Student: A tryptophan stands out in this site on the target, a bacterial protein of the crotonase/enoyl-CoA hydratase family.

The target sequence is: MSVVLFERRGSVALITLNRPEARNAVNPEVAVRLARAWEEVKGDPQIRAAVVTGAGDKSFCAGADLARLIPLFTGARAPEDEWDEALRKDPAISDRALLREFDPEKPIIAAVTGFCIAGGMEMLQATDIRVAAEDSKFGLQEPKWGLFPISGSTVRLPRQIPYAVAMEILLTGDLIDAGRAYDIGLVNRVVPRGDVLATALGIAQTVAENGPVAVRAIRRSARACLDLAEKDALALEREFGMPVFQTEDAREGPRAFKEKRKPKFVGK

The starting design, an 80-residue minibinder, is: SIEEEKKKSIYLMIFLMLADQAVTMYKYEGVDPDDITLGSVIEYIKEVTDLTEKIWKEFIDIITEYKDELKDVIKDMVER

A model of the two together, with the target as the first chain:
Amino acid sequence: MSVVLFERRGSVALITLNRPEARNAVNPEVAVRLARAWEEVKGDPQIRAAVVTGAGDKSFCAGADLARLIPLFTGARAPEDEWDEALRKDPAISDRALLREFDPEKPIIAAVTGFCIAGGMEMLQATDIRVAAEDSKFGLQEPKWGLFPISGSTVRLPRQIPYAVAMEILLTGDLIDAGRAYDIGLVNRVVPRGDVLATALGIAQTVAENGPVAVRAIRRSARACLDLAEKDALALEREFGMPVFQTEDAREGPRAFKEKRKPKFVGK
Amino acid sequence: SIEEEKKKSIYLMIFLMLADQAVTMYKYEGVDPDDITLGSVIEYIKEVTDLTEKIWKEFIDIITEYKDELKDVIKDMVER
């Protein structure tokens, strides 16, 4: 089976990191295939939301396959296969794979079991809604060895959870458990391990049943406005939101209500 | 050579990061501290990376060169 699985569940894309014995570490093949999966989510109008998860019972994602990737990028190792060559020719692939420099422009729900660390923790920060198993662990251990979490954490984490808590995680490198992750707002839900994927897919299905133009505009506005002064943010919100009212789906919602049926949104 | 020393430094850095991850995960899994050794750390690293046999041998040769120092580091990680 592929190291990255891509499945369509109706309008929901399910993306699975599938190196469970390797703790779902991101080697060159995973990076290429995961970047392609995010591009497919963006480009396929039938996909309205995505779920990302890790296979097996040990890890969501333990981050980059350091022994494979660092020597390749520093020149200590020559490329050995087509995946190494792809990363050498386009170094931005890893940034797209981890959602550092790529936005699928659709909602992403994370389904986390086991360890979510390093690059895995950084990819998590690019997701919108997060369901975690009771036994999950989260963190960024890079400073313990004089290294830096270069895939977005120093930008994103202090924006997403309270500053002092983010700094403790970033500066000590200590892991937190699922209960703490919930308490600080890093994750939305903590559930038994066996329920994680079903819960994430349920949330994604609910999102996918809403008007997709509205959903994408809401997500775009929320993300774009975070760092703006309130006046500028409110102006930008109007720019993203007002066109939604001119769509066919905006007329379908009230029509379905009057007709006592579920709306049939078509994305236009 | 300068290139060989850069390679050793890179691989030692990678080892130390992955060893810390291995000890962390083994402790979480309830592995007996006496069973968390240089050998079991190397086994963990082999599981989480997909190096070719040639590159794996180079990695292990470097680790073996520093095995006594690395055993002490792992003991400290386990006791921490």

How does the binder meet that tryptophan?

Tutor: The target's Trp145 touches the binder's Leu16, Met17, Asp20 and Met77. The binder's first helix runs across the site, with further contacts from the other helices and a loop. All structures and binding effects here are computed predictions, not measurements.

Student: The first step is Met25→Leu, where the binder's methionine rests against the target's Arg23 and Phe115. What happens?

Tutor: Predicted affinity decreases. Leucine keeps Phe115 but loses Arg23, probably because its branched side chain lacks methionine's reach. The starting design remains the current lead.

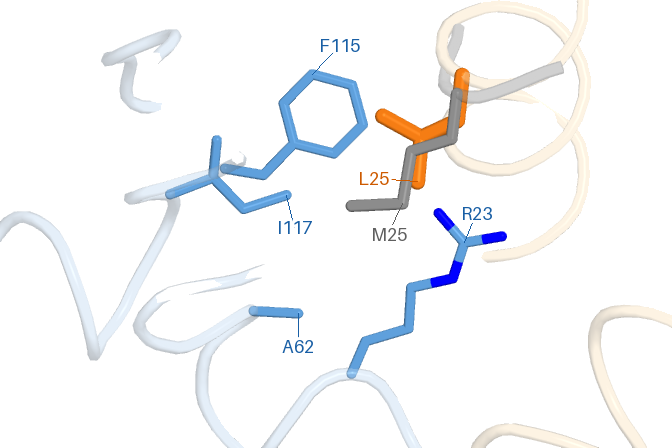
Met25→Leu beside the target's Arg23 and Phe115, with the old side chain in gray, the new one in orange and target residues in blue. In every panel, a dashed line is a polar contact in that particular model; the description keeps to bonds found in a majority of the models.

Student: What about Met17→Ile? That methionine lies against the target's Leu66, Trp145 and Leu147.

Tutor: Predicted affinity is essentially unchanged, so methionine stays. Isoleucine touches the same residues, suggesting that this greasy patch accepts either shape.

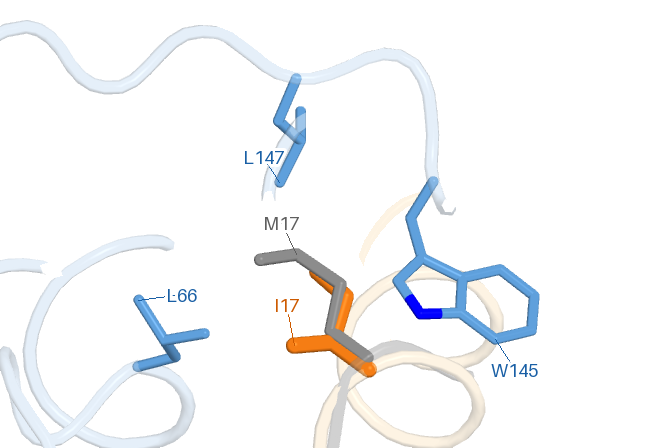
Met17→Ile with the target's Leu66, Trp145 and Leu147.

Student: In the binder's loop, Thr49 hydrogen-bonds to the target's Asp65 and touches its Ala67. How does Thr49→Arg fare?

Tutor: It is expected to make little difference and is not kept. Arginine only grazes the target's Arg19, Ala22, Ala25 and Asp65. Contacts gained and lost elsewhere may cancel out.

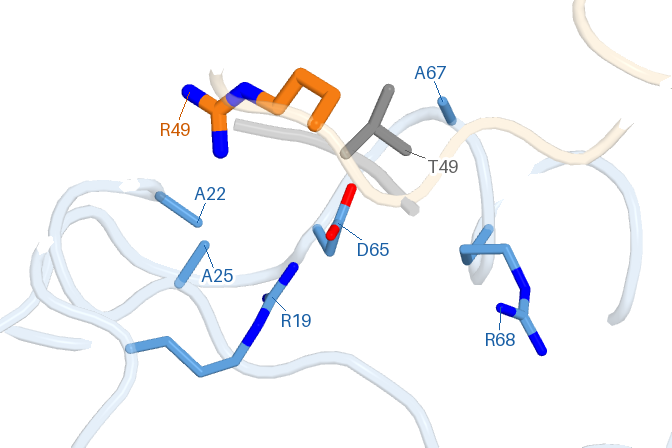
Thr49→Arg near the target's Arg19, Ala22, Ala25, Asp65 and Ala67.

Student: And Ile55→Ser, in the third helix, where isoleucine leans on the target's Arg77?

Tutor: That is predicted to boost binding, and it becomes the current lead. Serine hydrogen-bonds to the target's Glu80, so a small polar group may suit these charged surroundings better. The binder's Lys7 also gains a hydrogen bond to the backbone of the target's Ala76, and the binder's Leu18 meets the target's Leu66.

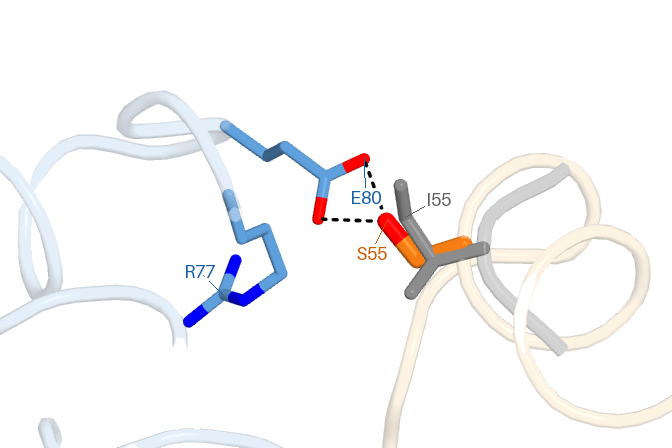
Ile55→Ser with the target's Arg77 and Glu80.

Student: The binder's Tyr11 sits against the target's Pro71. What does Tyr11→Leu do?

Tutor: It is expected to reduce affinity, so tyrosine stays. Leucine hardly reaches Pro71, and the new hydrogen bonds from the binder's Lys7 and Ser55 disappear. Aromatic rings stack well on proline, which may be what leucine lacks.

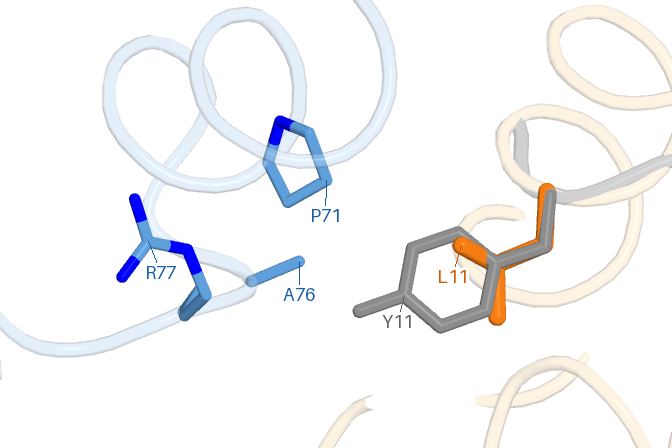
Tyr11→Leu near the target's Pro71, Ala76 and Arg77.

Student: This step combines Leu18→Phe and Tyr28→His. The leucine touches the target's Leu66, and the tyrosine its Phe115 and Lys137. What is the result?

Tutor: The pair is predicted to stabilize the complex, and both mutations enter the current lead. Each new residue keeps the same partners, while the binder's Val48 trades contact with the target's Ala22 for a backbone hydrogen bond to its Arg19. Phenylalanine may cover Leu66 more fully, but neither mutation can be credited alone.

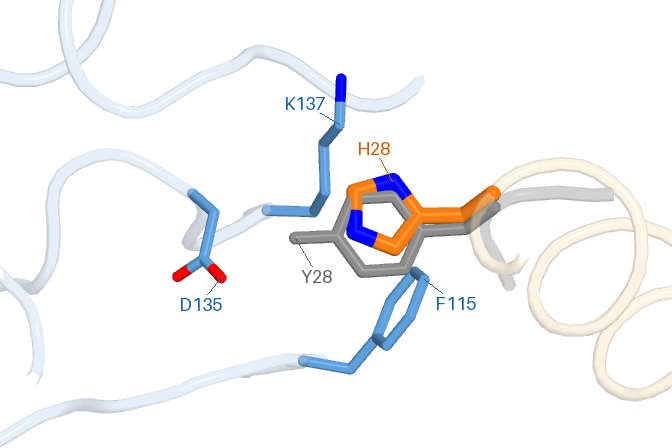
Tyr28→His with the target's Phe115, Asp135 and Lys137.

Student: How about Leu16→Gly with His28→Phe? Leucine contacts the target's Trp145, and histidine its Phe115 and Lys137.

Tutor: Together they are expected to hurt, and neither is kept. Phenylalanine adds the target's Leu175, but glycine scarcely touches Trp145. The binder's Asp20 loses its hydrogen bond to that tryptophan, and its Phe18 leaves the target's Leu66. Glycine removes packing and tends to loosen helices, so it is a plausible cause, though the effects cannot be separated.

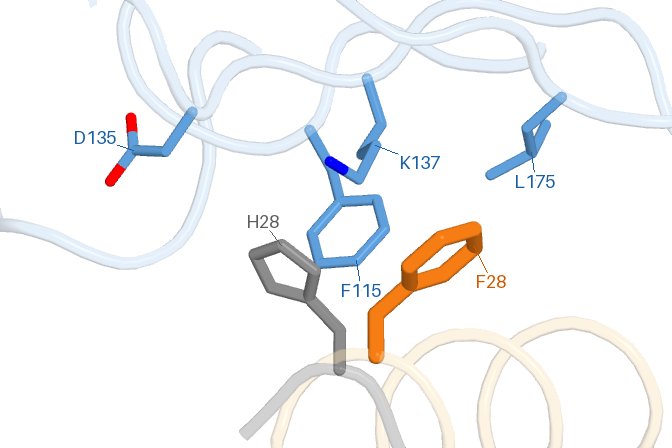
His28→Phe with the target's Phe115, Lys137 and Leu175.

Student: The binder's Asp50 hydrogen-bonds to the target's Asn27 and forms a salt bridge with its Arg68, while sitting near its similarly charged Asp65. What comes of Asp50→Tyr?

Tutor: Predicted affinity decreases sharply, and aspartate stays. The binder cannot be placed reliably, so there are no new contacts to interpret. Presumably the salt bridge and hydrogen bond outweigh the nearby repulsion, or the ring is too bulky.

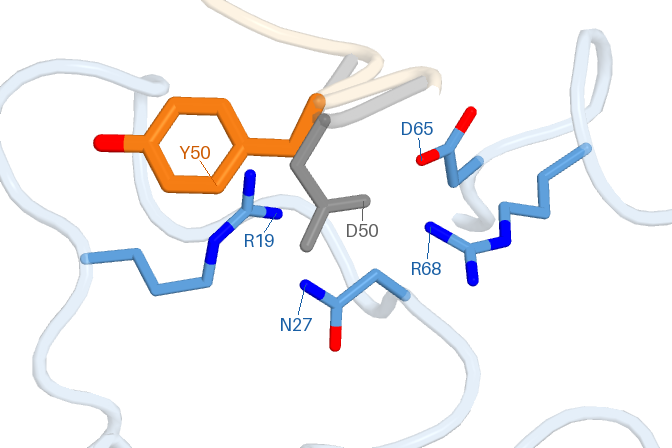
Asp50→Tyr with the target's Asn27, Asp65 and Arg68.

Student: What about Asp20→Lys, where the aspartate both touches and hydrogen-bonds to the target's Trp145?

Tutor: It is predicted to diminish binding and is dropped. Lysine lies against the target's Lys144 and Trp145, but cannot accept a hydrogen bond from the tryptophan. Placing a positive charge beside Lys144 probably adds to the cost.

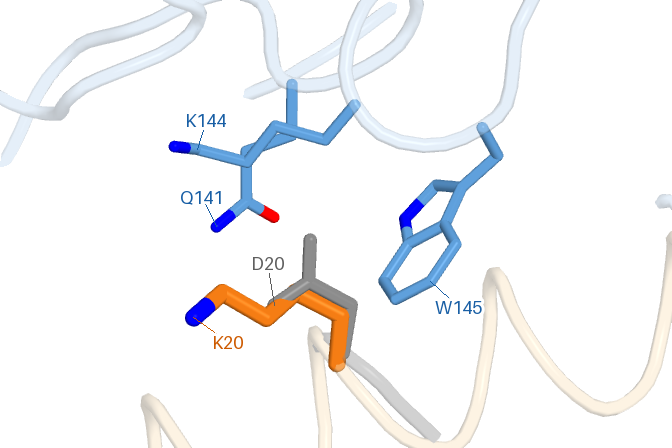
Asp20→Lys with the target's Gln141, Lys144 and Trp145.

Student: The binder's Ile14 nestles among the target's Leu66, Ala67, Ile70 and Pro71. How does Ile14→Gln do?

Tutor: It is predicted to destabilize the complex severely, so isoleucine remains. Glutamine hydrogen-bonds to the backbone of Leu66 and Ala67 but loses Ile70 and Pro71. The binder's Tyr11 and Phe18 lose their partners too. Those bonds apparently cannot replace snug hydrophobic packing.

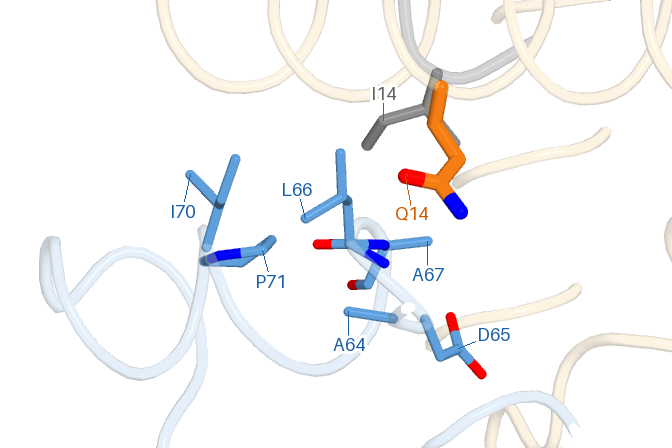
Ile14→Gln with the target's Leu66, Ala67, Ile70 and Pro71.

Student: In the second helix, Tyr44 lies against the target's Arg23. What about Tyr44→Arg?

Tutor: This is expected to hurt, leaving the current lead unchanged. Arginine still touches Arg23, but it likely introduces repulsion where an aromatic ring offered a favorable surface for the positive charge.

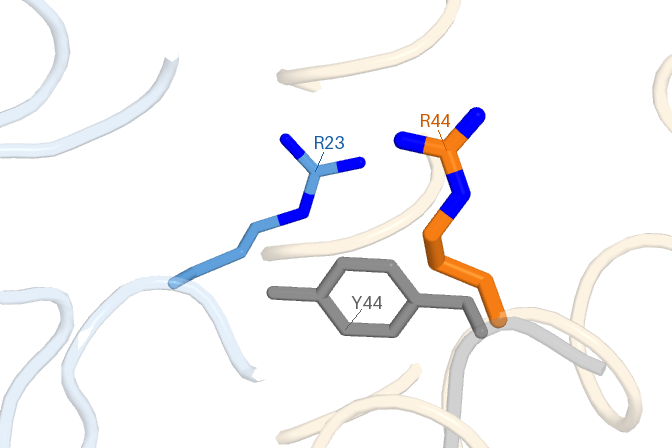
Tyr44→Arg with the target's Arg23.

Student: And Ile14→Phe with Glu29→Val? Isoleucine contacts the target's Leu66, Ala67, Ile70 and Pro71, while the glutamate just brushes its Lys58.

Tutor: The pair is expected to reduce affinity greatly and is discarded. No trustworthy binding arrangement emerges. Phenylalanine may overcrowd the isoleucine's space, but valine could also contribute.

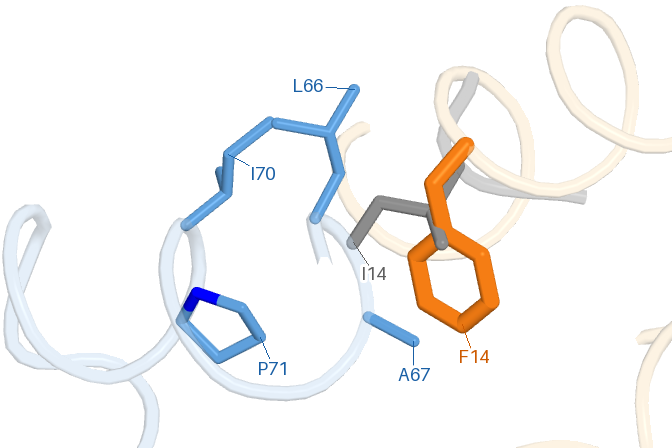
Ile14→Phe with the target's Leu66, Ala67, Ile70 and Pro71.

Student: What happens with Asp20→Glu, again replacing the aspartate that hydrogen-bonds to the target's Trp145?

Tutor: Predicted affinity increases, making this the current lead. Glutamate keeps the hydrogen bond and also reaches the target's Gln141 and Lys144. Lysine had length too, so the advantage seems to be extra reach combined with an acidic tip.

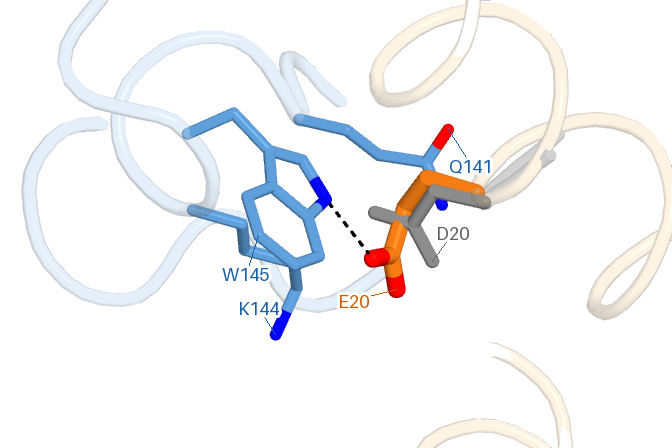
Asp20→Glu with the target's Gln141, Lys144 and Trp145.

Student: The binder's Glu47 forms a salt bridge with the target's Arg23. What does Glu47→Ile do?

Tutor: It is predicted to diminish binding, so glutamate stays. Isoleucine touches the target's Glu21 instead. The binder's Glu29 picks up a salt bridge to Arg23, but that apparently does not make up for the original.

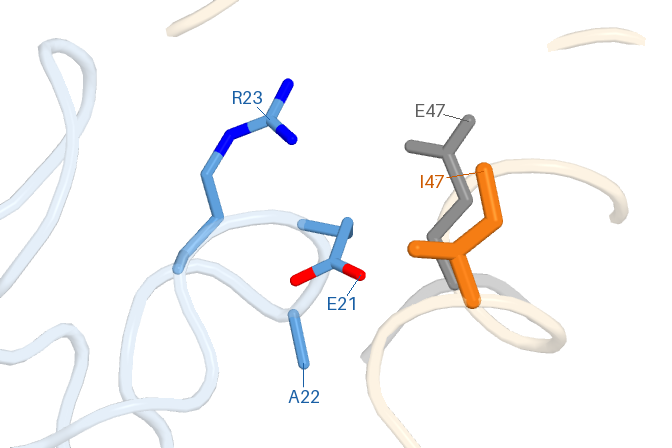
Glu47→Ile with the target's Glu21, Ala22 and Arg23.

Student: Which design is best overall?

Tutor: The one carrying Leu18→Phe, Asp20→Glu, Tyr28→His and Ile55→Ser. Its predicted affinity is far higher than the starting design's, and its interface is modelled with confidence.

Its sequence is: SIEEEKKKSIYLMIFLMFAEQAVTMYKHEGVDPDDITLGSVIEYIKEVTDLTEKSWKEFIDIITEYKDELKDVIKDMVER

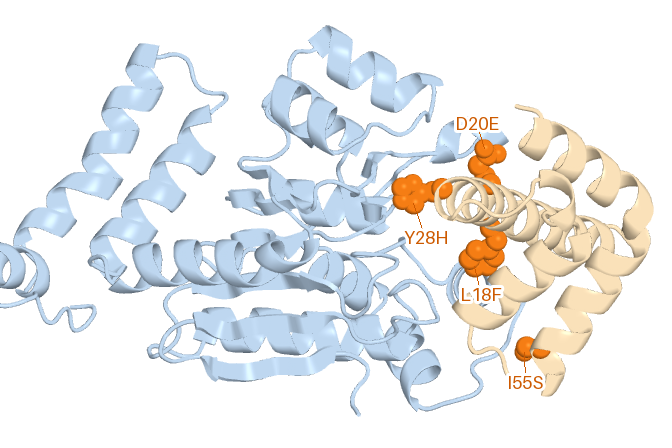
The final complex, with the target in pale blue, the binder in pale orange and side chains that differ from the start as orange spheres.

Student: So what does this target want from a binder?

Tutor: The predictions favor a hydrophobic face on the first helix: isoleucine at 14 for the target's Leu66 to Pro71 patch, tyrosine at 11 against its Pro71, methionine or isoleucine at 17, and methionine at 25 to span its Arg23 and Phe115. Phenylalanine at 18 and histidine at 28 are supported only as a pair.

Around that face, they favor glutamate at 20 for the target's Trp145, tyrosine at 44 and glutamate at 47 for its Arg23, aspartate at 50 for its Asn27 and Arg68, and serine at 55 for its Glu80.

They disfavor a polar side chain at 14, positive charges at 20 or 44, and replacing the acids at 47 or 50 with hydrophobic or aromatic groups. Glycine at 16 and a ring at 14 are also suspect, though each appears only alongside another mutation.